User: The target is a PepSY domain-containing protein from Thermogemmatispora, possibly just one domain of it. Where does this antibody Fv sit on it?

Target: MPAQLASGSGAGTDGEKERQTGWAIPRRRQGVPAFTEEDVRAYLGEHPPLYTMFGAIPAVGSVRFLSSAEAASLLRQGRAGQALAALPPEQEQVCLVELLGPFQIHDPLRPLGRVAPIASRLYLVIDASNGALLTWAPVDR

Starting Fv: VH: EVQLVESGGGLVQPGGSLRLSCAASGFTIDDNYMSWVRQAPGKGLEWVSLITTGGGATYYADSVKGRFTISRDNSKNTLYLQMNSLRAEDTAVYYCARTEFSETGFYIDVWGQGTLVTVSS VL: DIQMTQSPSSLSASVGDRVTITCQASQDIDDYLNWYQQKPGKAPKLLIYDATTLQTGVPSRFSGSGSGTDFTFTISSLQPEDIATYYCQQMIQGPVTFGQGTKVEIK

Predicted structure:
Amino acid sequence: MPAQLASGSGAGTDGEKERQTGWAIPRRRQGVPAFTEEDVRAYLGEHPPLYTMFGAIPAVGSVRFLSSAEAASLLRQGRAGQALAALPPEQEQVCLVELLGPFQIHDPLRPLGRVAPIASRLYLVIDASNGALLTWAPVDR
Amino acid sequence: EVQLVESGGGLVQPGGSLRLSCAASGFTIDDNYMSWVRQAPGKGLEWVSLITTGGGATYYADSVKGRFTISRDNSKNTLYLQMNSLRAEDTAVYYCARTEFSETGFYIDVWGQGTLVTVSS
Amino acid sequence: DIQMTQSPSSLSASVGDRVTITCQASQDIDDYLNWYQQKPGKAPKLLIYDATTLQTGVPSRFSGSGSGTDFTFTISSLQPEDIATYYCQQMIQGPVTFGQGTKVEIK
């Protein structure tokens, strides 16, 4: 299981961190999206990207297949603007996954000794064509 | 005028069941994590359970896991604690608690007055 | 599990005295430490969150400091209405844990 959320960052992610995981939703269909909501939920149950502050596999809230523009709109509502830089072109489809918390988020881009914010939820932004994790963002509420 | 009011406490025999309710007023619980915290007579505070905003995830102290169930009904603005297989060590005042997030913190900002549960033969 | 150890377990001081309570976490909790006041027969009340931030309406004689594992709660000038038990608490890692409490009395 990748530790990428525990060791990586949301907006402006380093591509080298992405290469360390191998975490991806398997392609199960031709075209885009290459997988279903059911495929996403099954994968997350077997390969959670992180654990909650209580040491539990996060429950999955919503799984939505959206345009990148629609996902960006939802991310802005959650004060997740830094993740916006990692989104594909506005018309491309992504899979936006809500994970239920609470989470302690370690952001390696923050100065050492700086307290990472606690998040009640996380969004994962997954490429709908290949299942790769593009970025993630904490949600204020 | 933010207020939490617990009810449903009382005397119950070991092995029995009891359901606590917590009515919220002055705010809607929809936007908050909610918790139960208990305090045995003459003792300190012990966290019991926490439920997420939409109710999609719940968490429990090891001492109550498998016996207690936290739930919420946002349409009634009410939090619940179903307590089964009660034991003498569950005797306590049970507090309903509103849990807040901030950019820098996670804390209980509103407490109810508590309801007493006594588990005794 | 993160253990929270308060010291002292009780204290007695005169009105106007400076009172200091310490709380030690068994592992680094950054500044995710909260302080609650519980007056006799009453529900707890939040005084301080994030180690140092006073909740709205809390008198300025109350303060908190520290980070990591060692935290201090201070009443700069003890008042008669400050008779209570004080609890520290962490919520950064489940299970949520409280200190055992410090009972503060007036001489």
């Amino acid at each position: 299981m990748p530790a990428q959320l525990a060791s990586g960052s949301g907006a402006g992610t380093d591509g080298e961190k992405e290469r360390q995981t191998g975490w991806a939703i398997p392609r199960r269909r031709q075209g885009v999206p290459a997988f279903t909501e059911e495929d996403v939920r099954a994968y997350l149950g077997e390969h959670p990207p992180l654990y909650t502050m209580f040491g539990a596999i996060p429950a999955v809230g919503s799984v939505r297949f959206l345009s990148s523009a629609e996902a960006a709109s939802l991310l802005r509502q959650g004060r997740a603007g830094q993740a916006l830089a990692a989104l594909p072109p506005e018309q491309e489809q992504v899979c936006l996954v809500e994970l239920l918390g609470p989470f302690q988020i370690h952001d390696p881009l923050r100065p050492l000794g700086r307290v990472a914010p606690i998040a009640s939820r996380l969004y994962l932004v997954i490429d709908a064509s290949n299942g790769a994790l593009l970025t993630w963002a904490p949600v204020d509420r | 005028e933010v207020q939490l009011v617990e009810s449903g406490g009382g005397l119950v025999q070991p092995g029995g069941s009891l359901r606590l309710s917590c009515a919220a007023s002055g705010f809607t619980i929809d936007d908050n994590y909610m918790s139960w915290v208990r305090q045995a007579p003459g003792k300190g505070l012990e966290w019991v359970s926490l439920i997420t905003t939409g109710g999609g995830a719940t968490y429990y102290a090891d001492s109550v896991k498998g016996r207690f169930t936290i739930s919420r009904d946002n349409s009634k603005n009410t939090l619940y604690l179903q307590m089964n297989s009660l034991r003498a060590e569950d005797t306590a005042v049970y507090y309903c608690a509103r849990t807040e997030f901030s950019e820098t913190g996670f804390y209980i900002d509103v407490w109810g007055q508590g309801t007493l549960v006594t588990v005794s033969s | 599990d993160i253990q929270m150890t308060q010291s002292p377990s009780s204290l007695s001081a005169s009105v106007g005295d400076r009172v200091t309570i310490t709380c030690q976490a068994s592992q680094d909790i950054d500044d995710y430490l909260n302080w609650y006041q519980q007056k006799p027969g009453k529900a707890p009340k939040l005084l301080i969150y994030d180690a140092t931030t006073l909740q709205t309406g809390v008198p300025s004689r109350f303060s908190g400091s520290g980070s990591g594992t060692d935290f201090t709660f201070t009443i700069s000038s003890l008042q008669p209405e400050d008779i209570a038990t004080y609890y520290c608490q962490q919520m950064i890692q489940g299970p949520v844990t409280f200190g055992q409490g410090t009972k503060v009395e007036i001489k």

Reply: It covers a patch of loops and neighbouring strands. Every statement about binding here rests on computed structures and computed comparisons, with nothing measured. Numbering is sequential along each chain; antibody residues are marked heavy or light, and all others are the target's.

Heavy Trp47, heavy Tyr59 and light Val96 surround target Phe54, while heavy Phe101 and light Tyr32 lie against Ile118. Light Gly94 forms a backbone-to-backbone hydrogen bond with Met53.

User: What does heavy Y33F/S102D do?

Reply: Computed binding goes up, and this becomes the working design. Without its hydroxyl, heavy Phe33 in CDR-H1 still rests on Pro102 and Ser120, but loses Gly101 and a hydrogen bond to the Ser120 backbone. Heavy Asp102 gives up serine's faint contact with Ile118, while neighbouring heavy Phe101 gains packing against Asp140 and a backbone hydrogen bond to Arg141. CDR-H3 may settle better, though neither mutation can be credited alone.

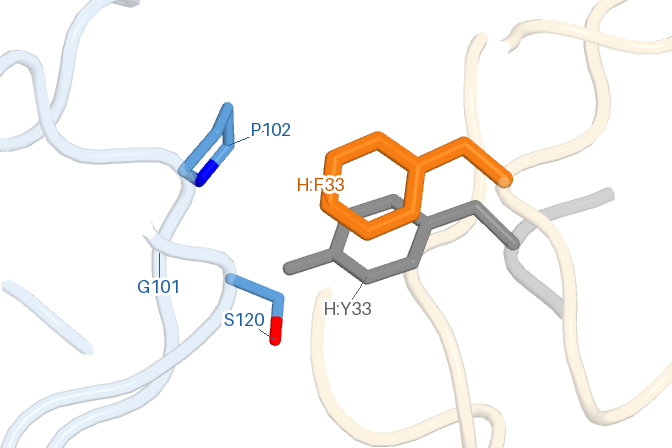
Heavy Y33F beside target Gly101, Pro102 and Ser120, with the old side chain gray, the new one orange and target residues blue. In every panel, a dashed line is a polar contact in that particular model; a bond that most other predictions lack is treated as absent in the text.

User: How about heavy N32T with light D31Y/V96I?

Reply: Computed binding is about level, so the working design stays. Heavy Thr32 just reaches Arg141, light Tyr31 lies against Gly113 where aspartate met Val115, and light Ile96 meets Phe54 as valine did. Light Ile92 loses its packing with Met53. Contacts seem mostly to be traded.

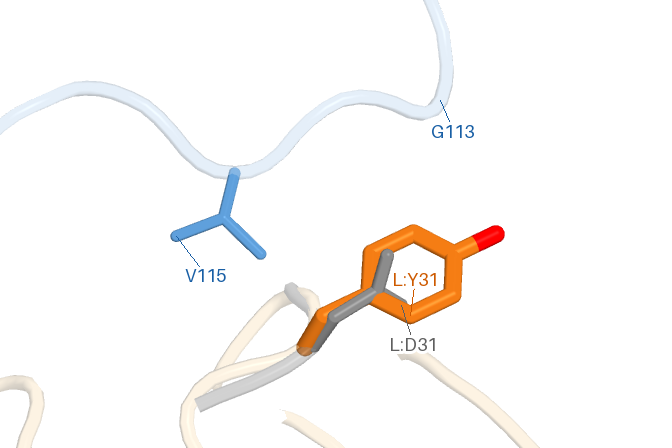
Light D31Y with target Gly113 and Val115.

User: And light D50V/Q93F?

Reply: This variant is less likely to bind, by the model. Light Val50 loses aspartate's glancing contact with Val115. Light Phe93 only grazes Met53, as glutamine did, along with Gln104. Both mutations add hydrophobic surface with little to bury it against, which may be the cost.

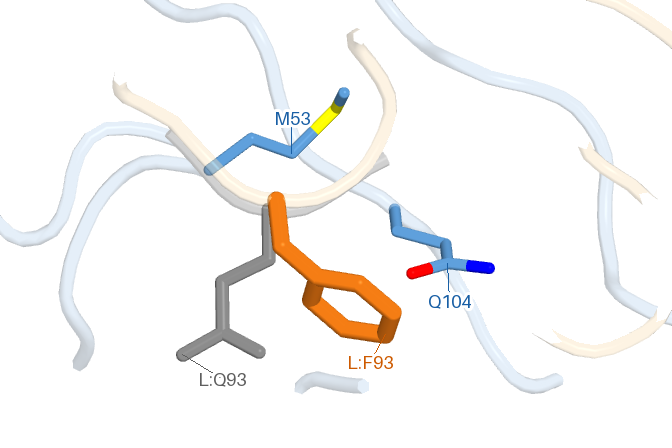
Light Q93F near target Met53 and Gln104.

User: What happens with heavy Y59V/F101Y?

Reply: Computed binding goes down sharply, and no reliable placement emerges. In the working design, heavy Tyr59 spans Thr52, Phe54, Gly101 and Pro102 and hydrogen-bonds to the Gly101 backbone; valine has neither that reach nor the hydroxyl. Heavy Phe101 fits among Ile118, Ser120, Asp140 and Arg141, where an added hydroxyl might be unwelcome.

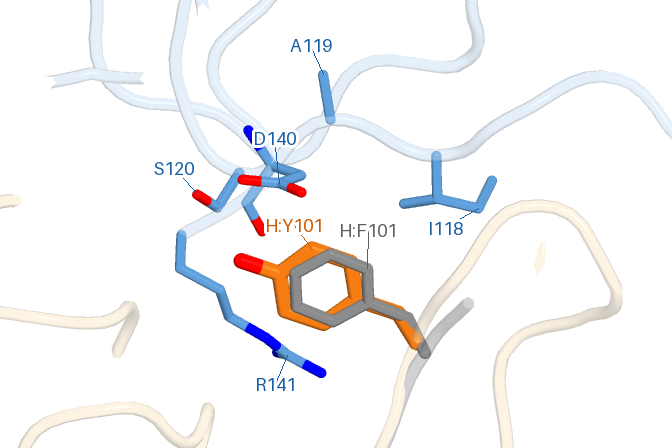
Heavy F101Y, with the variant overlaid on the earlier design's pose, near target Ile118, Ser120, Asp140 and Arg141.

User: What if heavy F101Y comes with light Y32H?

Reply: By the model, the variant is far less likely to bind, and its position is uncertain. Light Tyr32 covers Val115 and Ile118 and bonds to the Ala116 backbone, which the shorter histidine may not reach. Heavy F101Y is shared with the previous variant, making it a suspect, but it never appears alone.

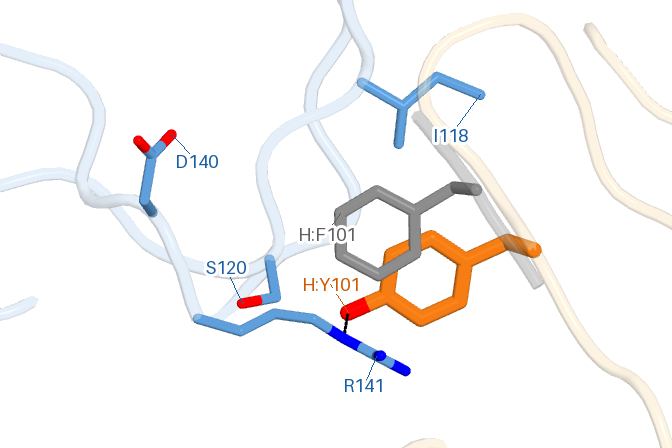
Heavy F101Y among target Ile118, Ser120, Asp140 and Arg141.

User: What about heavy T52I with light D31Y/V96I?

Reply: Computed binding hardly moves, and the mutations are not kept. In CDR-H2, heavy Ile52 rests on Leu100, where threonine only brushed Gly101 and Pro102. Heavy Thr53 gains a hydrogen bond to Ser120, and both it and heavy Gly55 bond to Arg121 through their backbones. Light Ile96 keeps Phe54. Losses may offset the gains: light Tyr31 only skims Val115, heavy Phe101 leaves Asp140, and light Ile92 loosens from Met53 and Gln104.

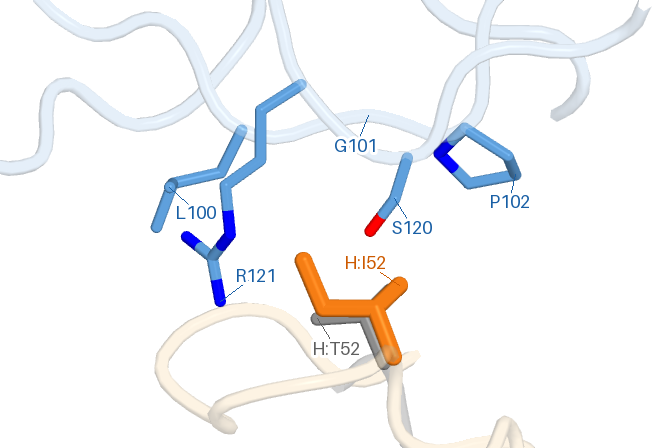
Heavy T52I with target Leu100, Gly101, Pro102, Ser120 and Arg121.

User: How does heavy A57V/E100M/F106S fare?

Reply: It is about as likely to bind as the working design, by the model, and is set aside. Heavy Met100 loses glutamate's salt bridge to Arg141. Heavy Ser106 merely grazes Ile118, where phenylalanine also covered Met53 and Pro102, and heavy Phe101 loses its bond to Arg141. In possible compensation, heavy Val57 packs more fully against Leu100 than alanine, and heavy Asp31 takes up a salt bridge with Arg141.

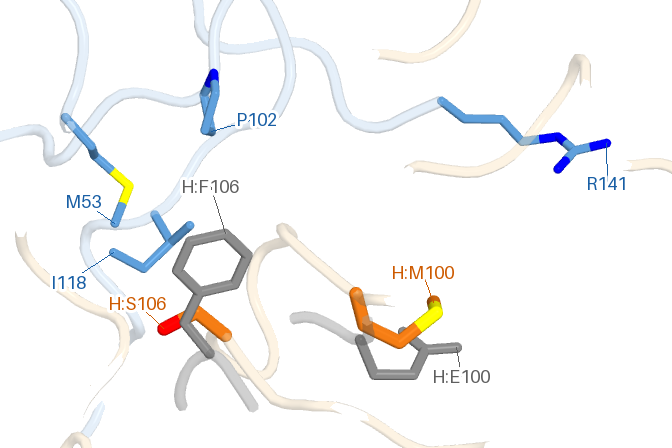
Heavy E100M/F106S with target Met53, Pro102, Ile118 and Arg141.

User: And heavy N32T/T52I with light V96I?

Reply: Computed binding goes up, making this the working design. Heavy Ile52 again reaches Leu100, a natural hydrophobic pairing, and the CDR-H2 hydrogen bonds to Ser120 and Arg121 return. Light Ile96 stays on Phe54, while light Ile92 loosens from Met53 and Gln104. Heavy residue 32 has no stable contact before or after.

Unlike the earlier heavy T52I variant, this one has heavy Thr32 and retains light Asp31. Either difference could matter, so heavy Ile52 cannot take sole credit.

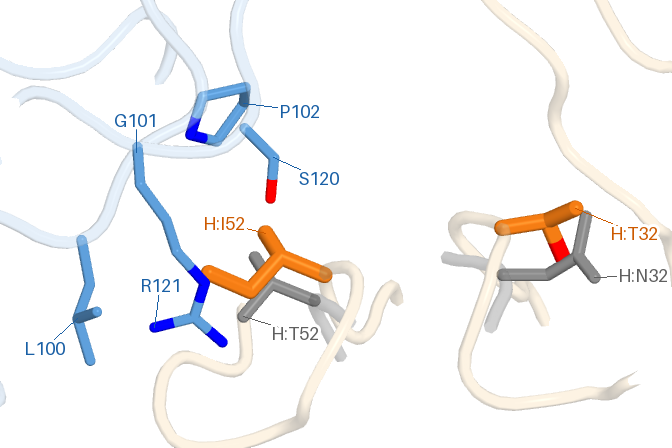
Heavy N32T/T52I with target Leu100, Gly101, Pro102, Ser120 and Arg121.

User: What comes of heavy I52L with light Q93Y/G94M?

Reply: Computed binding falls steeply, leaving no dependable structure. Leucine branches differently from heavy Ile52 and may fit Leu100 less well. In CDR-L3, light Gln93 only brushes Met53, but light Gly94 bonds to its backbone, and a side chain there could obstruct that close approach.

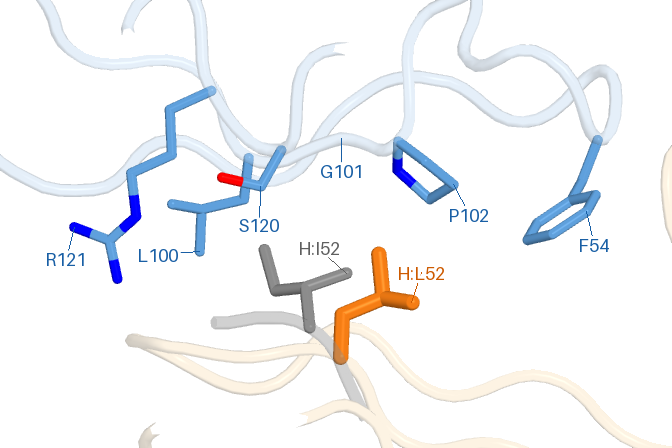
Heavy I52L near target Phe54, Leu100, Gly101 and Pro102.

User: What about heavy G56N/T104D with light G94A?

Reply: The model makes this variant much less likely to bind and cannot place it with confidence. Heavy Gly56 has only marginal contact with Ala59 and Leu100, as does heavy Thr104 with Val115. Glycine permits backbone shapes that other residues resist, so replacing either glycine could distort a loop, with the Met53 bond at stake for light Gly94.

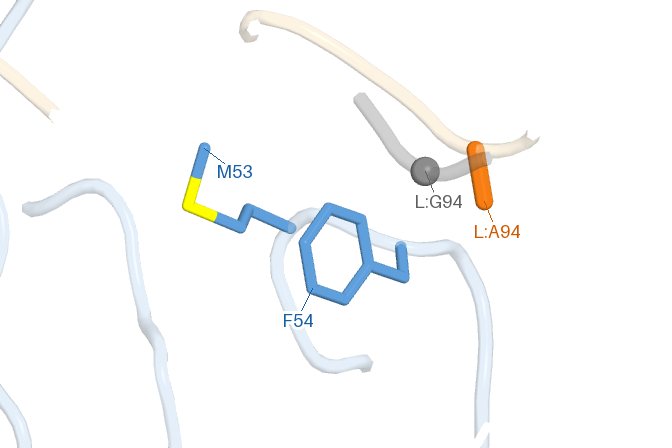
Light G94A beside target Met53 and Phe54.

User: And heavy F106M with light Y32D/T53F?

Reply: Computed binding is essentially unchanged, and the working design stands. Heavy Met106 covers Met53 and Ile118 as phenylalanine did. Light Asp32 keeps Val115 but loses tyrosine's packing with Gln104 and Ile118 and its hydrogen bonds to Gln104 and Ala116. New contacts may balance this: light Phe53 with Arg114, heavy Ile52 with Gly101, and light Ile92 with Gln104.

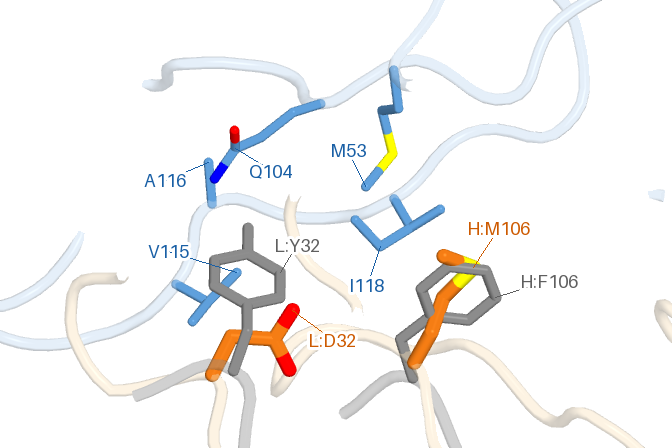
Light Y32D and heavy F106M with target Met53, Gln104, Val115, Ala116 and Ile118.

User: What does heavy L50N/F101R with light I96Y give?

Reply: A large drop in computed binding, with no trustworthy pose. Heavy Leu50 and light Ile96 both flank Phe54, where asparagine may be too polar and tyrosine too bulky. Heavy Arg101 would replace a ring lying against Ile118 and Arg141 with a positive charge that Arg141 could repel.

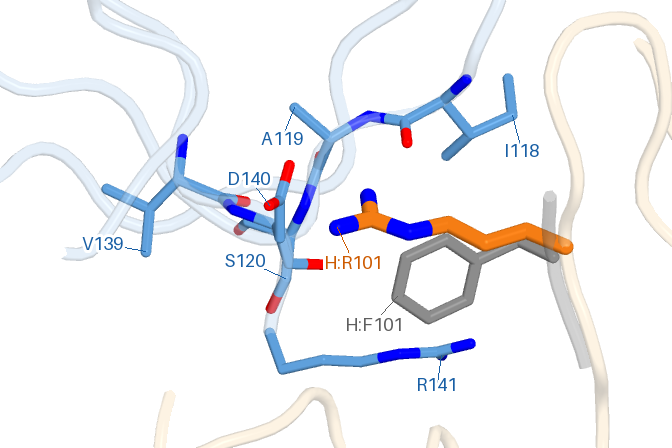
Heavy F101R, with the variant superposed on the earlier design's pose, near target Ile118, Asp140 and Arg141.

User: How about heavy L50G/E103D?

Reply: Binding is far less likely, by the model, and the arrangement is unresolved. Heavy Gly50 has no side chain to offer Phe54, probably leaving a gap. Heavy Glu103 only skirts Arg110, Val115 and Pro117, so shortening it seems the smaller change, though its effect is not isolated.

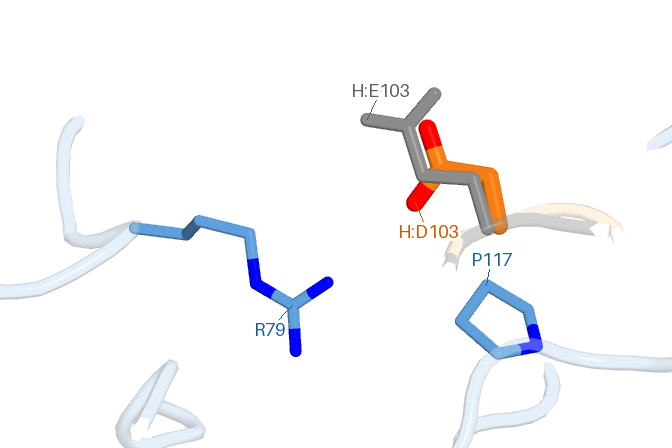
Heavy E103D, with the variant overlaid on the earlier design's pose, near target Arg79 and Pro117.

User: What happens with heavy F33Y/T53V and light G94P?

Reply: Computed binding goes down heavily, and the new contacts cannot be read reliably. Heavy Tyr33 restores the starting residue by Pro102 and Ser120. Heavy Thr53 hydrogen-bonds to Ser120 and the Arg141 backbone, and valine lacks its hydroxyl. Proline in place of light Gly94 restricts the backbone and removes its amide hydrogen, plausibly breaking the Met53 bond.

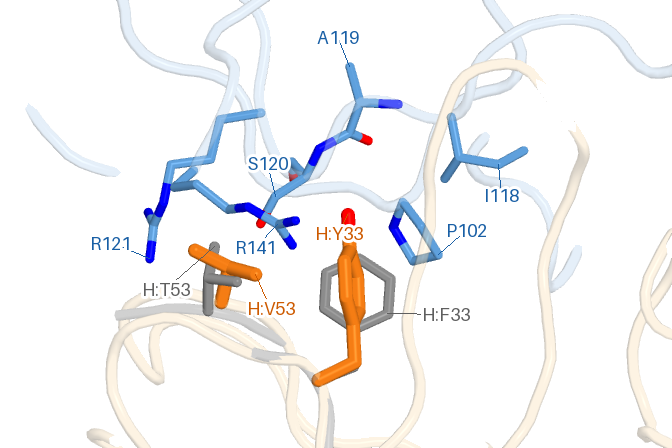
Heavy F33Y/T53V, with the variant set onto the earlier design's pose, near target Pro102, Ser120, Arg121 and Arg141.

User: And heavy L50G with light T53E/I92V?

Reply: This variant is much less likely to bind, by the model. Light residue 53 stays clear of the target, and light Val92 grazes Met53 and Gln104 as isoleucine did. Heavy Gly50 loses Phe54, and its neighbours rearrange: heavy Phe33 trades Ser120 for Phe54, heavy Ile52 slides from Leu100 to Gly101 and Pro102, and heavy Thr53 loses its Ser120 bond. Together, the heavy L50G variants suggest that leucine keeps this region aligned.

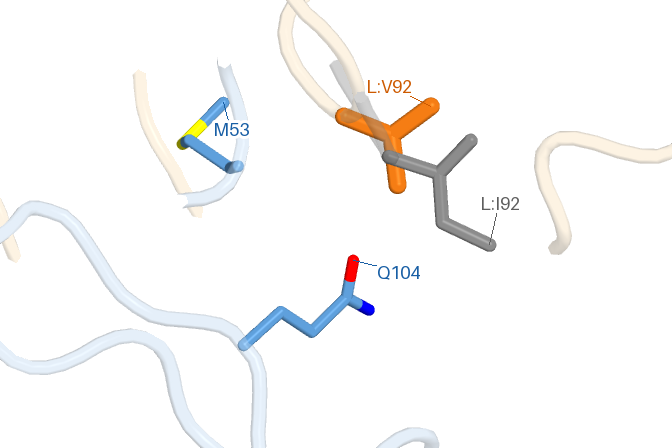
Light I92V beside target Met53 and Gln104.

User: Which design comes out best overall?

Reply: The one carrying heavy N32T/Y33F/T52I/S102D and light V96I. By the model, it is far more likely to bind than the start, and its interface is confidently predicted.

Final Fv: VH: EVQLVESGGGLVQPGGSLRLSCAASGFTIDDTFMSWVRQAPGKGLEWVSLIITGGGATYYADSVKGRFTISRDNSKNTLYLQMNSLRAEDTAVYYCARTEFDETGFYIDVWGQGTLVTVSS VL: DIQMTQSPSSLSASVGDRVTITCQASQDIDDYLNWYQQKPGKAPKLLIYDATTLQTGVPSRFSGSGSGTDFTFTISSLQPEDIATYYCQQMIQGPITFGQGTKVEIK

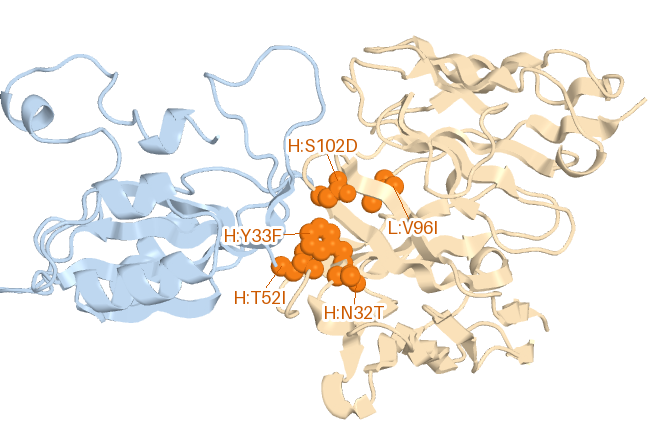
The whole final complex, with the target pale blue, the binder pale orange and side chains that differ from the start as orange spheres.

User: So what does this target want from a binder?

Reply: The predictions favor hydrophobic packing edged with hydrogen bonds, though grouped mutations make each residue's role an inference. Target Phe54 suits an enclosure of aromatic heavy Trp47 and heavy Tyr59 with aliphatic heavy Leu50 and light Ile96. Leu100 pairs with branched heavy Ile52, Pro102 with the ring of heavy Phe33, and Ile118 and Arg141 with heavy Phe101. Polar anchors come from the hydroxyl of heavy Thr53, the CDR-H2 backbone and light Gly94.

Heavy positions 100 and 106 appear more flexible when other contacts compensate, while the evidence at light position 32 is mixed. The predictions argue against small or polar residues at heavy 50, tyrosine or arginine at heavy 101, and replacing the glycine at light 94.